# Substitutions in a nanobody designed against a glutaredoxin

The target was a glutaredoxin from an Acidobacteriota bacterium.

Target sequence: MSSELKQQVEDLIVNNPVHVFMKGTPEWPQCGFSKATCDALRSIDVQFTATNVLEDLDDYRATLLDVAAWPTIPQVFIGGDFVGGCDIVLEMLRNGELEEKIGALTEE

Starting nanobody, numbered sequentially along the chain: QVQLVESGGGLVRTGGSLRLSCAASGSISKSLIFKWYRQAPGLQREWIATILRSGSTSYASSVEGRFTGSRENEETVYLYLNNLEPEDTAVYYCEVIVLATIESYWGQGTQVTVSS

Backbone model:
């Protein structure tokens, strides 16, 4: 795990209101879980940024396990907080927590 | 730019009811969350209700059971104020949150005055 990559990951998390670490890109997702996560955010018309972890999968996986204590991809961060992977984000969409969490970012 | 128009405030006796409304216009995105707040003289602004995109609602404990939020459509919400008491006297504000841009906009406020 590179200390330089950890800093880059932390900077992405802090500097982007909604950030997704995923397999592929939002335009061309490379796994079904990554696609479903993007679709959930799009369904509530939320702009988000993304990192394609396939560009350095082993290092990203190790770094994200350290940062979020979560072993799988995708990983979603909102307002600097790790909120979960695909299944958690879909549940938050269904119960209204996703929009509530994102909407709360206006309270800074 | 998004504009909010609040209405429905006024003078009412203890035990009375009012319906406040909040209408947003000018948003490109219809993915909107509405929140209601109030500010009594000399006090800080208090959150009182949230109305989600689906129409699901949540309330501050100070008003739960007496106030009801509802969503008329994507751009308009109501707040029904029931069993009003003098301590409910305040300026009531609506906030709209545009999820696409994570921006909020505020109405001018509408005065609610509850007399004994």
């Amino acid at each position: 795990m590179s200390s330089e990559l950890k800093q880059q990951v932390e900077d992405l998390i802090v500097n982007n209101p909604v950030h997704v670490f995923m397999k592929g890109t939002p335009e061309w997702p490379q796994c079904g879980f990554s696609k479903a996560t993007c679709d959930a955010l799009r369904s509530i018309d939320v702009q988000f940024t993304a990192t394609n972890v396939l560009e350095d999968l082993d290092d990203y996986r190790a770094t994200l396990l350290d940062v979020a204590a979560w072993p799988t991809i995708p990983q979603v961060f909102i307002g600097g907080d790790f909120v979960g992977g695909c299944d958690i984000v879909l549940e938050m969409l269904r119960n209204g927590e996703l929009e509530e969490k994102i909407g709360a970012l206006t309270e800074e | 730019q998004v504009q909010l128009v609040e209405s429905g405030g006024g003078l009412v006796r203890t035990g009375g009811s009012l319906r406040l409304s909040c209408a947003a216009s000018g948003s490109i995105s219809k993915s909107l969350i509405f929140k209601w707040y109030r500010q009594a003289p000399g006090l800080q602004r208090e959150w009182i209700a949230t109305i989600l995109r689906s129409g699901s609602t949540s309330y501050a404990s100070s008003v739960e059971g007496r106030f009801t939020g509802s969503r008329e459509n994507e751009e308009t919400v109501y707040l029904y104020l029931n069993n009003l008491e003098p301590e409910d006297t305040a300026v009531y504000y609506c906030e709209v949150i545009v999820l696409a841009t994570i921006e909020s906009y505020w109405g001018q406020g509408t005065q609610v005055t509850v007399s004994s």

All structures and binding effects described here were computed rather than measured.

## 1. Positions 33 and 104

The first mutant changed the binder's I to D at position 33 in CDR1 and S to L at position 104 in CDR3. I33 had packed against target E99, and S104 against target T106. There was reason to expect much weaker binding, and the starting design remained the reference, the best design so far.

No reliable pose emerged. Aspartate beside the acidic E99 may have caused repulsion, although the two substitutions could not be separated.

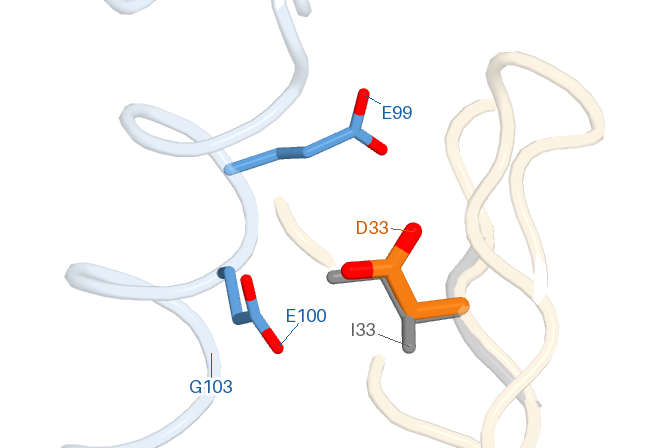
I to D at position 33, superposed on the reference pose, with the old side chain gray, the new one orange and target E99, E100 and G103 blue. These views use one predicted model apiece and draw its polar contacts as dashes; the description keeps to bonds found in a majority of the models.

## 2. Positions 29 and 33

Both substitutions lay in CDR1: S to D at position 29 and I to V at position 33. S29 had hydrogen-bonded to target D45, while I33 rested on target E99. Carrying this pair, the binder was predicted to be severely impaired relative to the reference.

The complex could not be modelled with confidence. Aspartate would replace a hydrogen-bond donor with a charge like that of D45, and the shorter valine might also have loosened the packing.

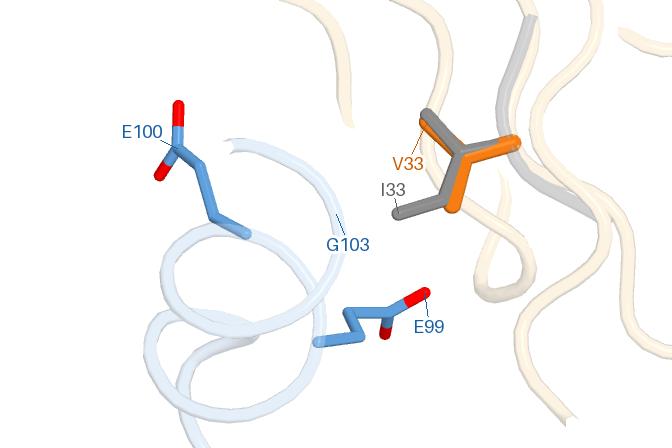
I to V at position 33, overlaid on the reference pose near target E99, E100 and G103.

## 3. Positions 29 and 58

Here S to D at position 29 accompanied S to Q at position 58 in CDR2. The former serine had bonded to target D45, and the latter only grazed target E100. The computed binding outlook was strongly negative.

The binder's placement was again uncertain. Aspartate facing D45 was common to this mutant and the last, making repulsion a plausible, though untested, cause.

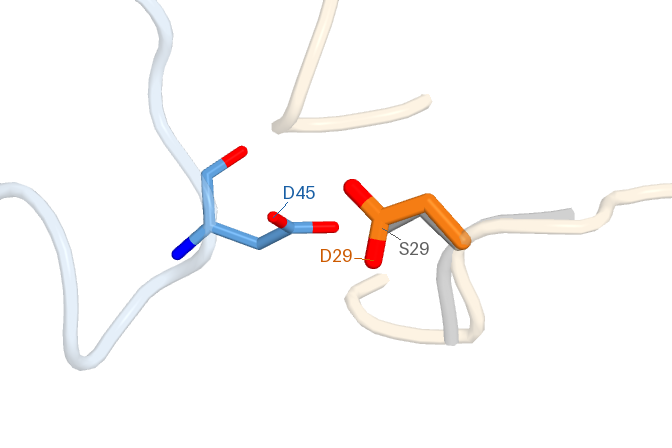
S to D at position 29, overlaid on the reference pose beside target D45.

## 4. Positions 33 and 52

This mutant combined I to L at position 33 with L to F at position 52 in CDR2. Both original residues had packed on target E99, and L52 also on target G96. The pair was expected to weaken binding and was not retained.

L33 made only marginal contact with target E99 and G103, while F52 kept the leucine's partners and added target E100. Binder R53 gained a hydrogen bond to the backbone of target S43, but the salt bridges from binder K35 to target E107 and from R53 to E99 disappeared. Their loss probably outweighed the gains.

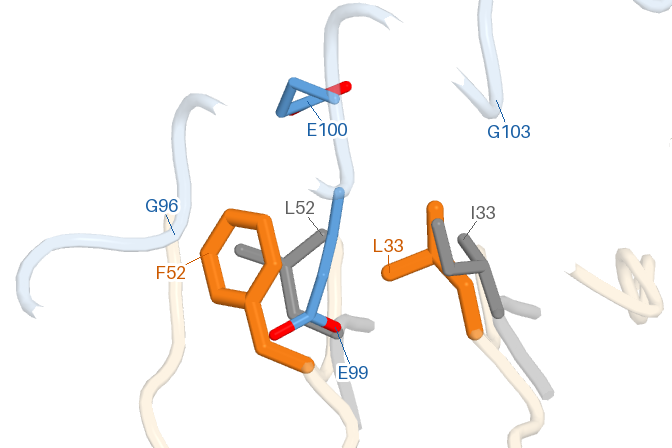
I to L at position 33 and L to F at position 52, with target G96, E99, E100 and G103.

## 5. Positions 35 and 52

The substitutions were K to R at position 35 in CDR1 and L to E at position 52. K35 had formed a salt bridge with target E107, and L52 had lain against target G96 and E99. With both in place, modelled binding fell far below that of the reference.

There was no dependable pose. Arginine preserved the positive charge, so suspicion fell more on the glutamate, which brought negative charge toward target E99 and E100.

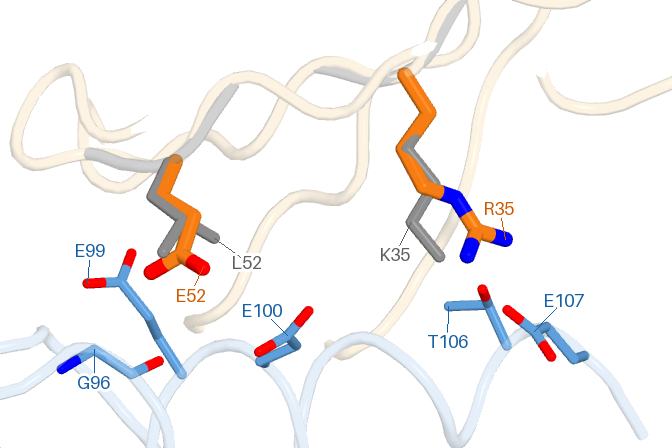
K to R at position 35 and L to E at position 52, superposed on the reference pose with target G96, E99, E100 and E107.

## 6. Positions 99 and 103

In CDR3, the mutant carried L to G at position 99 and E to T at position 103. Binder L99 had packed against target E99 and I102, whereas E103 merely brushed target T106. Predicted binding was much poorer.

No convincing complex was obtained. Glycine removed a hydrophobic side chain from the interface and would make the loop more flexible, which seemed likelier to matter than the peripheral threonine.

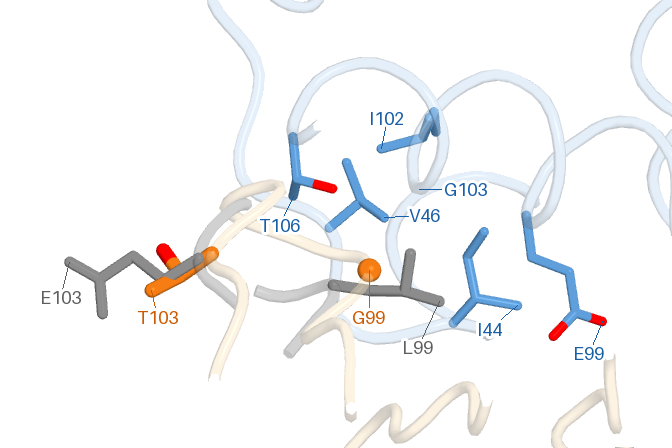
L to G at position 99 and E to T at position 103, overlaid on the reference pose with target E99, I102 and T106.

## 7. Positions 28 and 103

This mutant paired I to E at position 28 in CDR1 with E to K at position 103. I28 had no consistent target contact, and E103 lay at the fringe of target T106. There was reason to expect stronger binding, and the mutant became the reference.

E28 made no lasting contact either, and K103 still only skimmed T106, so contacts did not explain the gain. Lysine may have suited the acidic target surface better than glutamate, but neither substitution was tested alone.

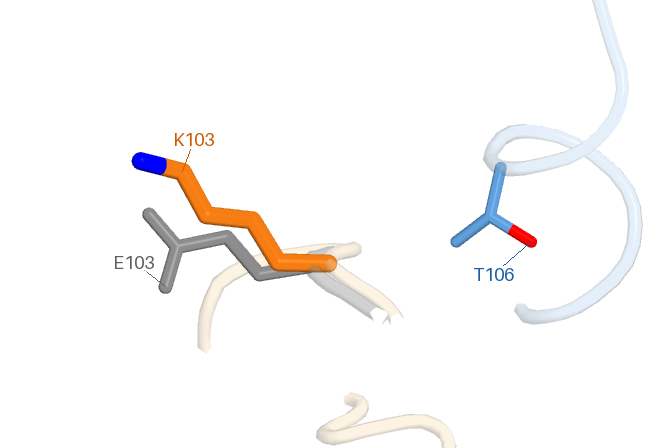
E to K at position 103, beside target T106.

## 8. Position 104

The only substitution was S to I at position 104, where serine had packed against target T106. Carrying it, the binder was predicted to be greatly impaired relative to the reference.

The model gave no trustworthy pose, leaving the cause unclear. Isoleucine can ordinarily pack against a threonine methyl group, so the difficulty may have lain in the surrounding loop in this particular sequence.

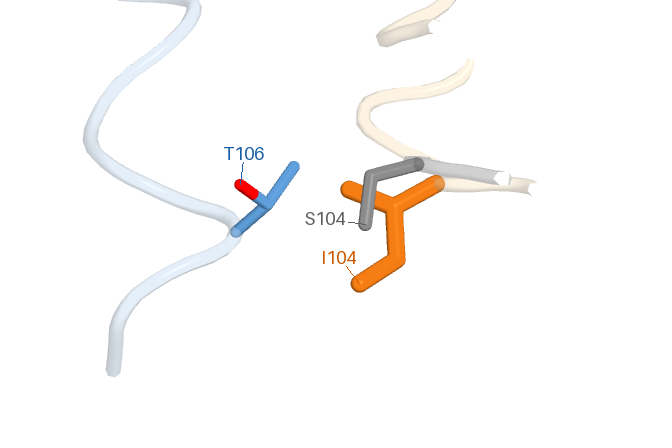
S to I at position 104, beside target T106.

## 9. Positions 99 and 102

Two CDR3 residues were replaced, L to F at position 99 and I to V at position 102. Binder L99 had contacted target E99 and I102, and binder I102 had nestled against target P17, I102 and L105. The predicted outlook for binding was decidedly unfavorable.

The pose was unresolved. Although both replacements were hydrophobic, phenylalanine may have crowded the patch or valine underfilled it, suggesting that shape mattered as well as nonpolar character.

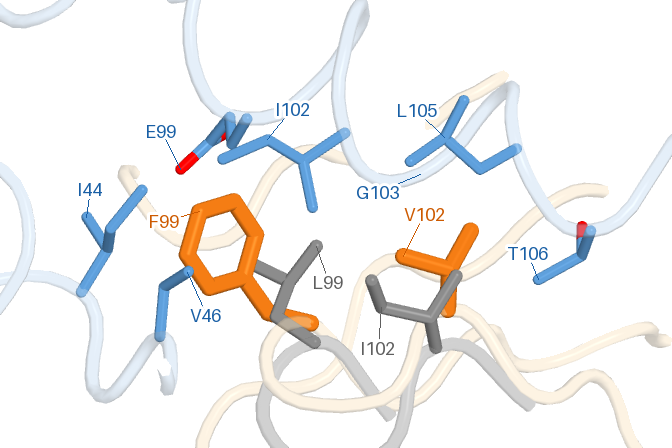
L to F at position 99 and I to V at position 102, superposed on the reference pose with target E99, I102 and L105.

## 10. Position 95

This mutant changed E to P at position 95, at the base of CDR3, where glutamate had scarcely reached target T106. The substitution was expected to strengthen binding and was carried into a new reference.

P95 had no persistent contact with the target, so the benefit was presumably indirect. Proline may have restrained the loop, or removing a negative charge may have eased the approach to an acidic surface.

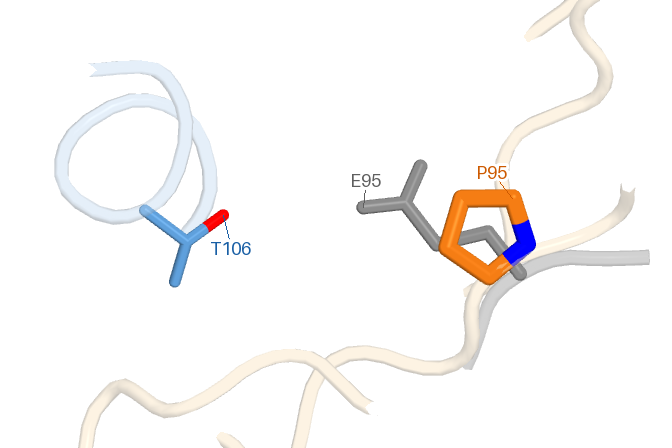
E to P at position 95, with target T106.

## 11. Positions 99 and 104

The substitutions were L to W at position 99 and S to G at position 104. The leucine had rested on target E99 and I102, and the serine on target T106. Together they left the binder far behind the reference in modelled binding.

No pose could be assigned confidently. Tryptophan may have been too large for the leucine's site, while glycine removed the side chain facing T106; either could have been responsible.

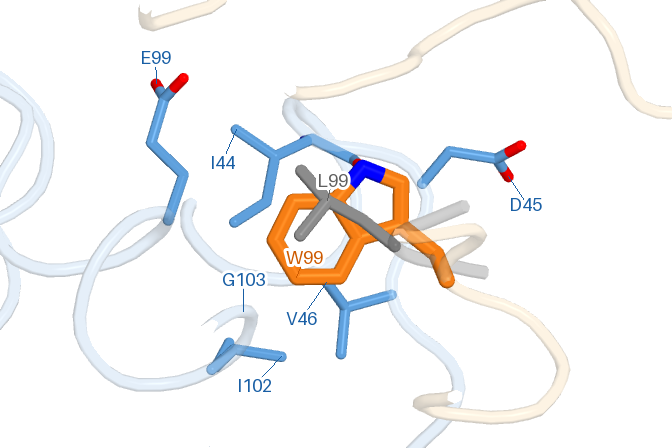
L to W at position 99, overlaid on the reference pose among target I44, V46, E99 and I102.

## 12. Position 99

A single substitution, L to I at position 99, altered the branching of the side chain that packed on target E99 and I102. The computed outlook was negative, and leucine was kept.

I99 packed on target I44 and V46 instead, and binder L52 gained contact with target E100. Since the two isomers are equal in size and similarly hydrophobic, leucine's shape probably fitted better against the target helix bearing E99 and I102.

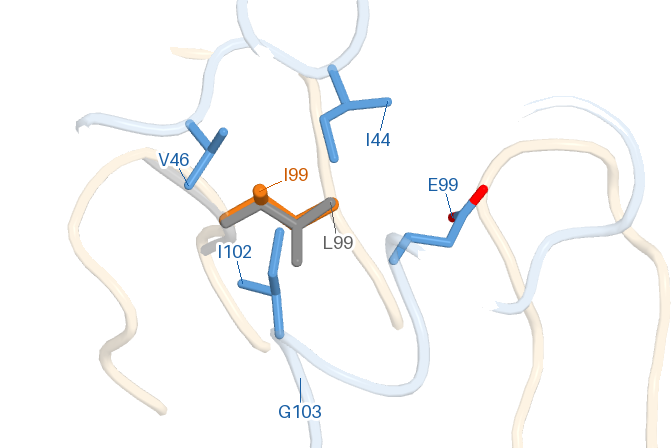
L to I at position 99, with target I44, V46, E99 and I102.

## 13. Positions 33 and 52

This mutant joined I to M at position 33 with L to F at position 52. I33 had touched target E99, and L52 both G96 and E99. There was reason to expect a large loss of binding strength.

Both new side chains packed on target E99 and E100, but position 52 lost G96, and binder R53 no longer packed on E99. As in the fourth mutant, reshaping this pair apparently disturbed the neighboring arginine.

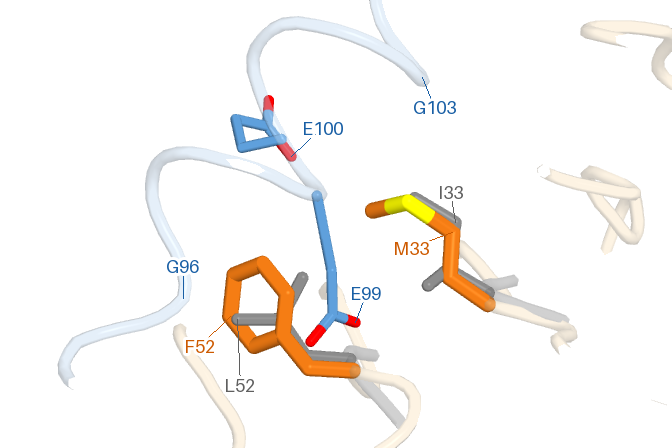
I to M at position 33 and L to F at position 52, with target G96, E99, E100 and G103.

## 14. Positions 97 and 104

Two aromatic residues entered CDR3, through I to F at position 97 and S to F at position 104. I97 had lain over target G103, and S104 against target T106. The resulting binder was predicted to be much weaker than the reference.

Its pose could not be established. Glycine lets a partner approach a helix closely, and a ring over G103 may have prevented that, although the second ring could also have interfered.

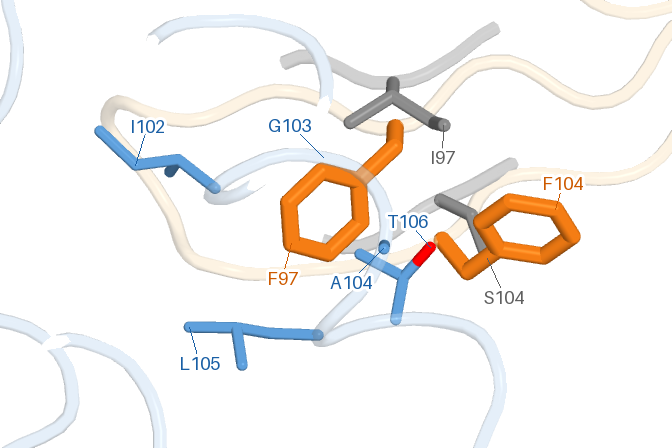
I to F at position 97 and S to F at position 104, superposed on the reference pose with target G103 and T106.

## 15. Positions 103 and 104

The mutant combined K to Y at position 103 with S to I at position 104. K103 had made glancing contact with target T106, and S104 had packed against it. The predicted binding outlook was positive, and this mutant became the reference.

Y103 remained peripheral, I104 packed on T106, and binder I97 now reached T106 too, suggesting fuller nonpolar packing around the threonine. The same isoleucine had fared very poorly in the eighth mutant, which lacked P95 and Y103. Its effect therefore seemed to depend on one or both of them.

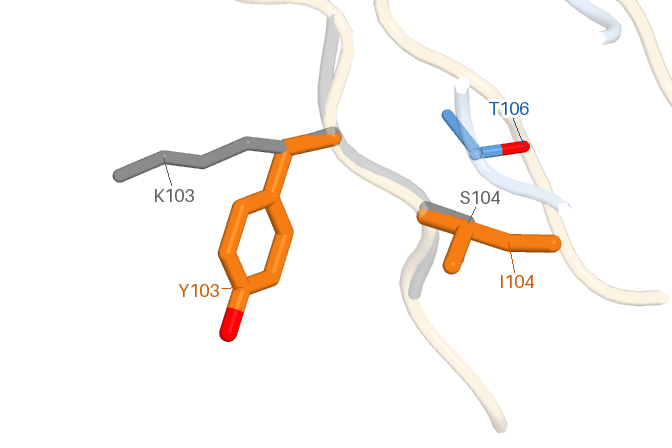
K to Y at position 103 and S to I at position 104, beside target T106.

## 16. Position 104

The substitution was I to M at position 104, where isoleucine had packed on target T106. Binding was expected to be neither appreciably stronger nor weaker, and the reference stood.

M104 contacted target T106 and E107, and binder S31 gained packing against target I44 and D45. Methionine's greater flexibility may have offset the value of these additions.

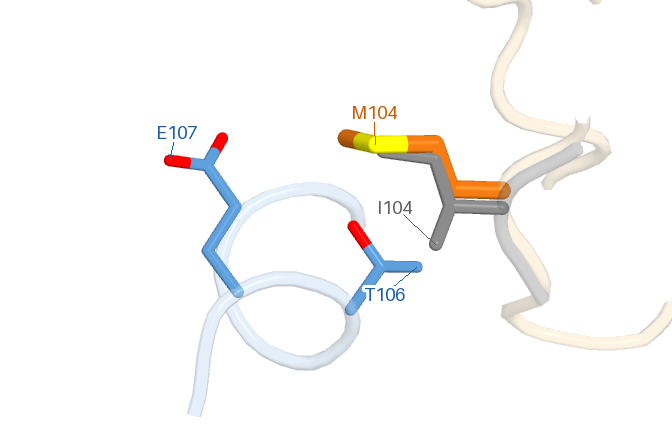
I to M at position 104, with target T106 and E107.

## 17. Position 33

This mutant changed only I to E at position 33, replacing the side chain that rested on target E99. Carrying it, the binder was heavily impaired in predicted binding.

No credible pose was found. Here the effect belonged to position 33 alone, and probably reflected lost nonpolar packing together with repulsion from target E99 and E100.

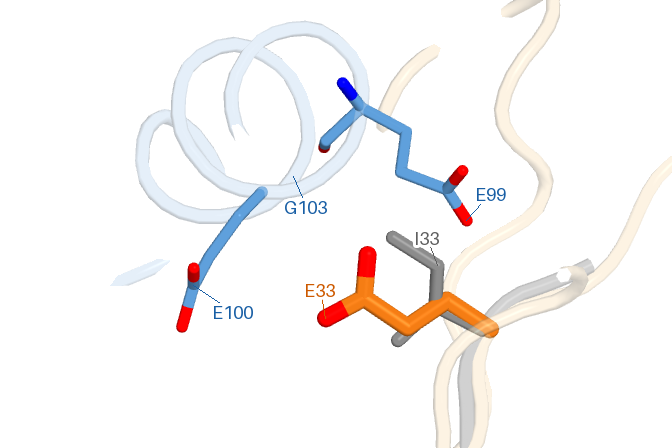
I to E at position 33, overlaid on the reference pose near target E99, E100 and G103.

## 18. Positions 33 and 52

The substitutions were I to R at position 33 and L to S at position 52. Both original residues had packed on target E99, with L52 also covering target G96. The computed outlook was sharply negative, leaving the reference unchanged.

The binder could not be placed reliably. Arginine offered a complementary charge, but the pair removed two hydrophobic side chains that probably lay against the nonpolar portion of E99.

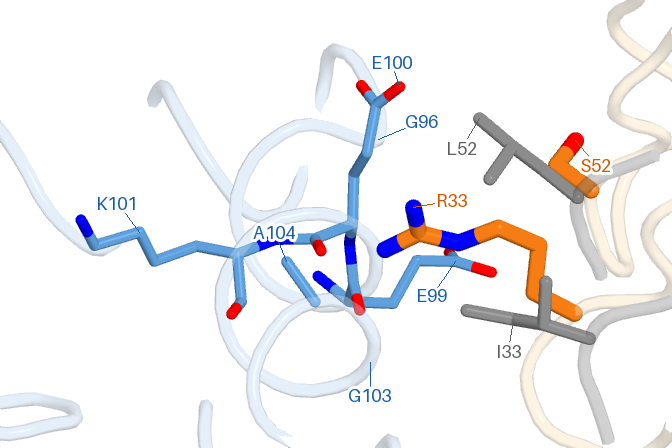
I to R at position 33 and L to S at position 52, superposed on the reference pose with target G96, E99 and E100.

## The final design and the target's preferences

The best design overall was the fifteenth mutant, which carried I to E at position 28, E to P at position 95, E to Y at position 103 and S to I at position 104. It had a confidently modelled interface and was predicted to bind far better than the starting design.

Final sequence: QVQLVESGGGLVRTGGSLRLSCAASGSESKSLIFKWYRQAPGLQREWIATILRSGSTSYASSVEGRFTGSRENEETVYLYLNNLEPEDTAVYYCPVIVLATIYIYWGQGTQVTVSS

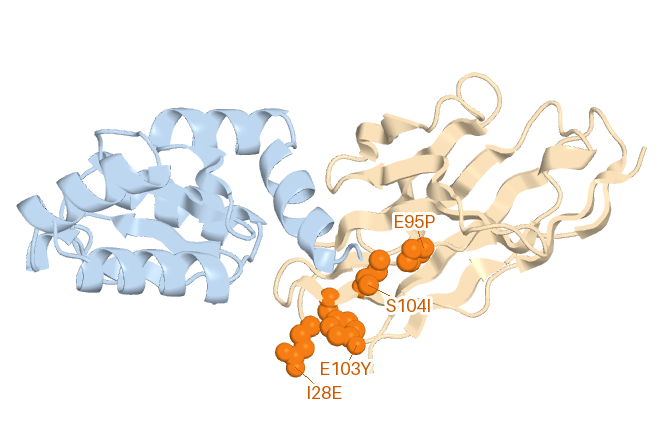
The final complex, with the target pale blue, the binder pale orange and the side chains that differ from the start shown as orange spheres.

The predictions favored aliphatic side chains of particular shapes along the target helix from E99 to T106. Binder I33 and L52 covered target E99, binder I97 lay over target G103 and T106, and binder L99 and I102 met target I102, the latter also reaching P17 and L105. Around this core, the favored designs kept the positive K35 and R53 paired with target E107 and E99, the hydroxyls of S29 and S31 bonded to target D45 and the backbone of I44, and the small A100 against D45.

The predicted gains came at the margins, from proline at position 95 and from paired substitutions that included replacing the glutamate at position 103. With P95 and Y103 present, either isoleucine or methionine suited position 104. The predictions argued against acidic residues at positions 29, 33 and 52, aromatic rings at 52, 97 and 99, and shortening the core side chains, although most of that evidence came from double mutants. Even isoleucine in place of leucine at position 99 was disfavored.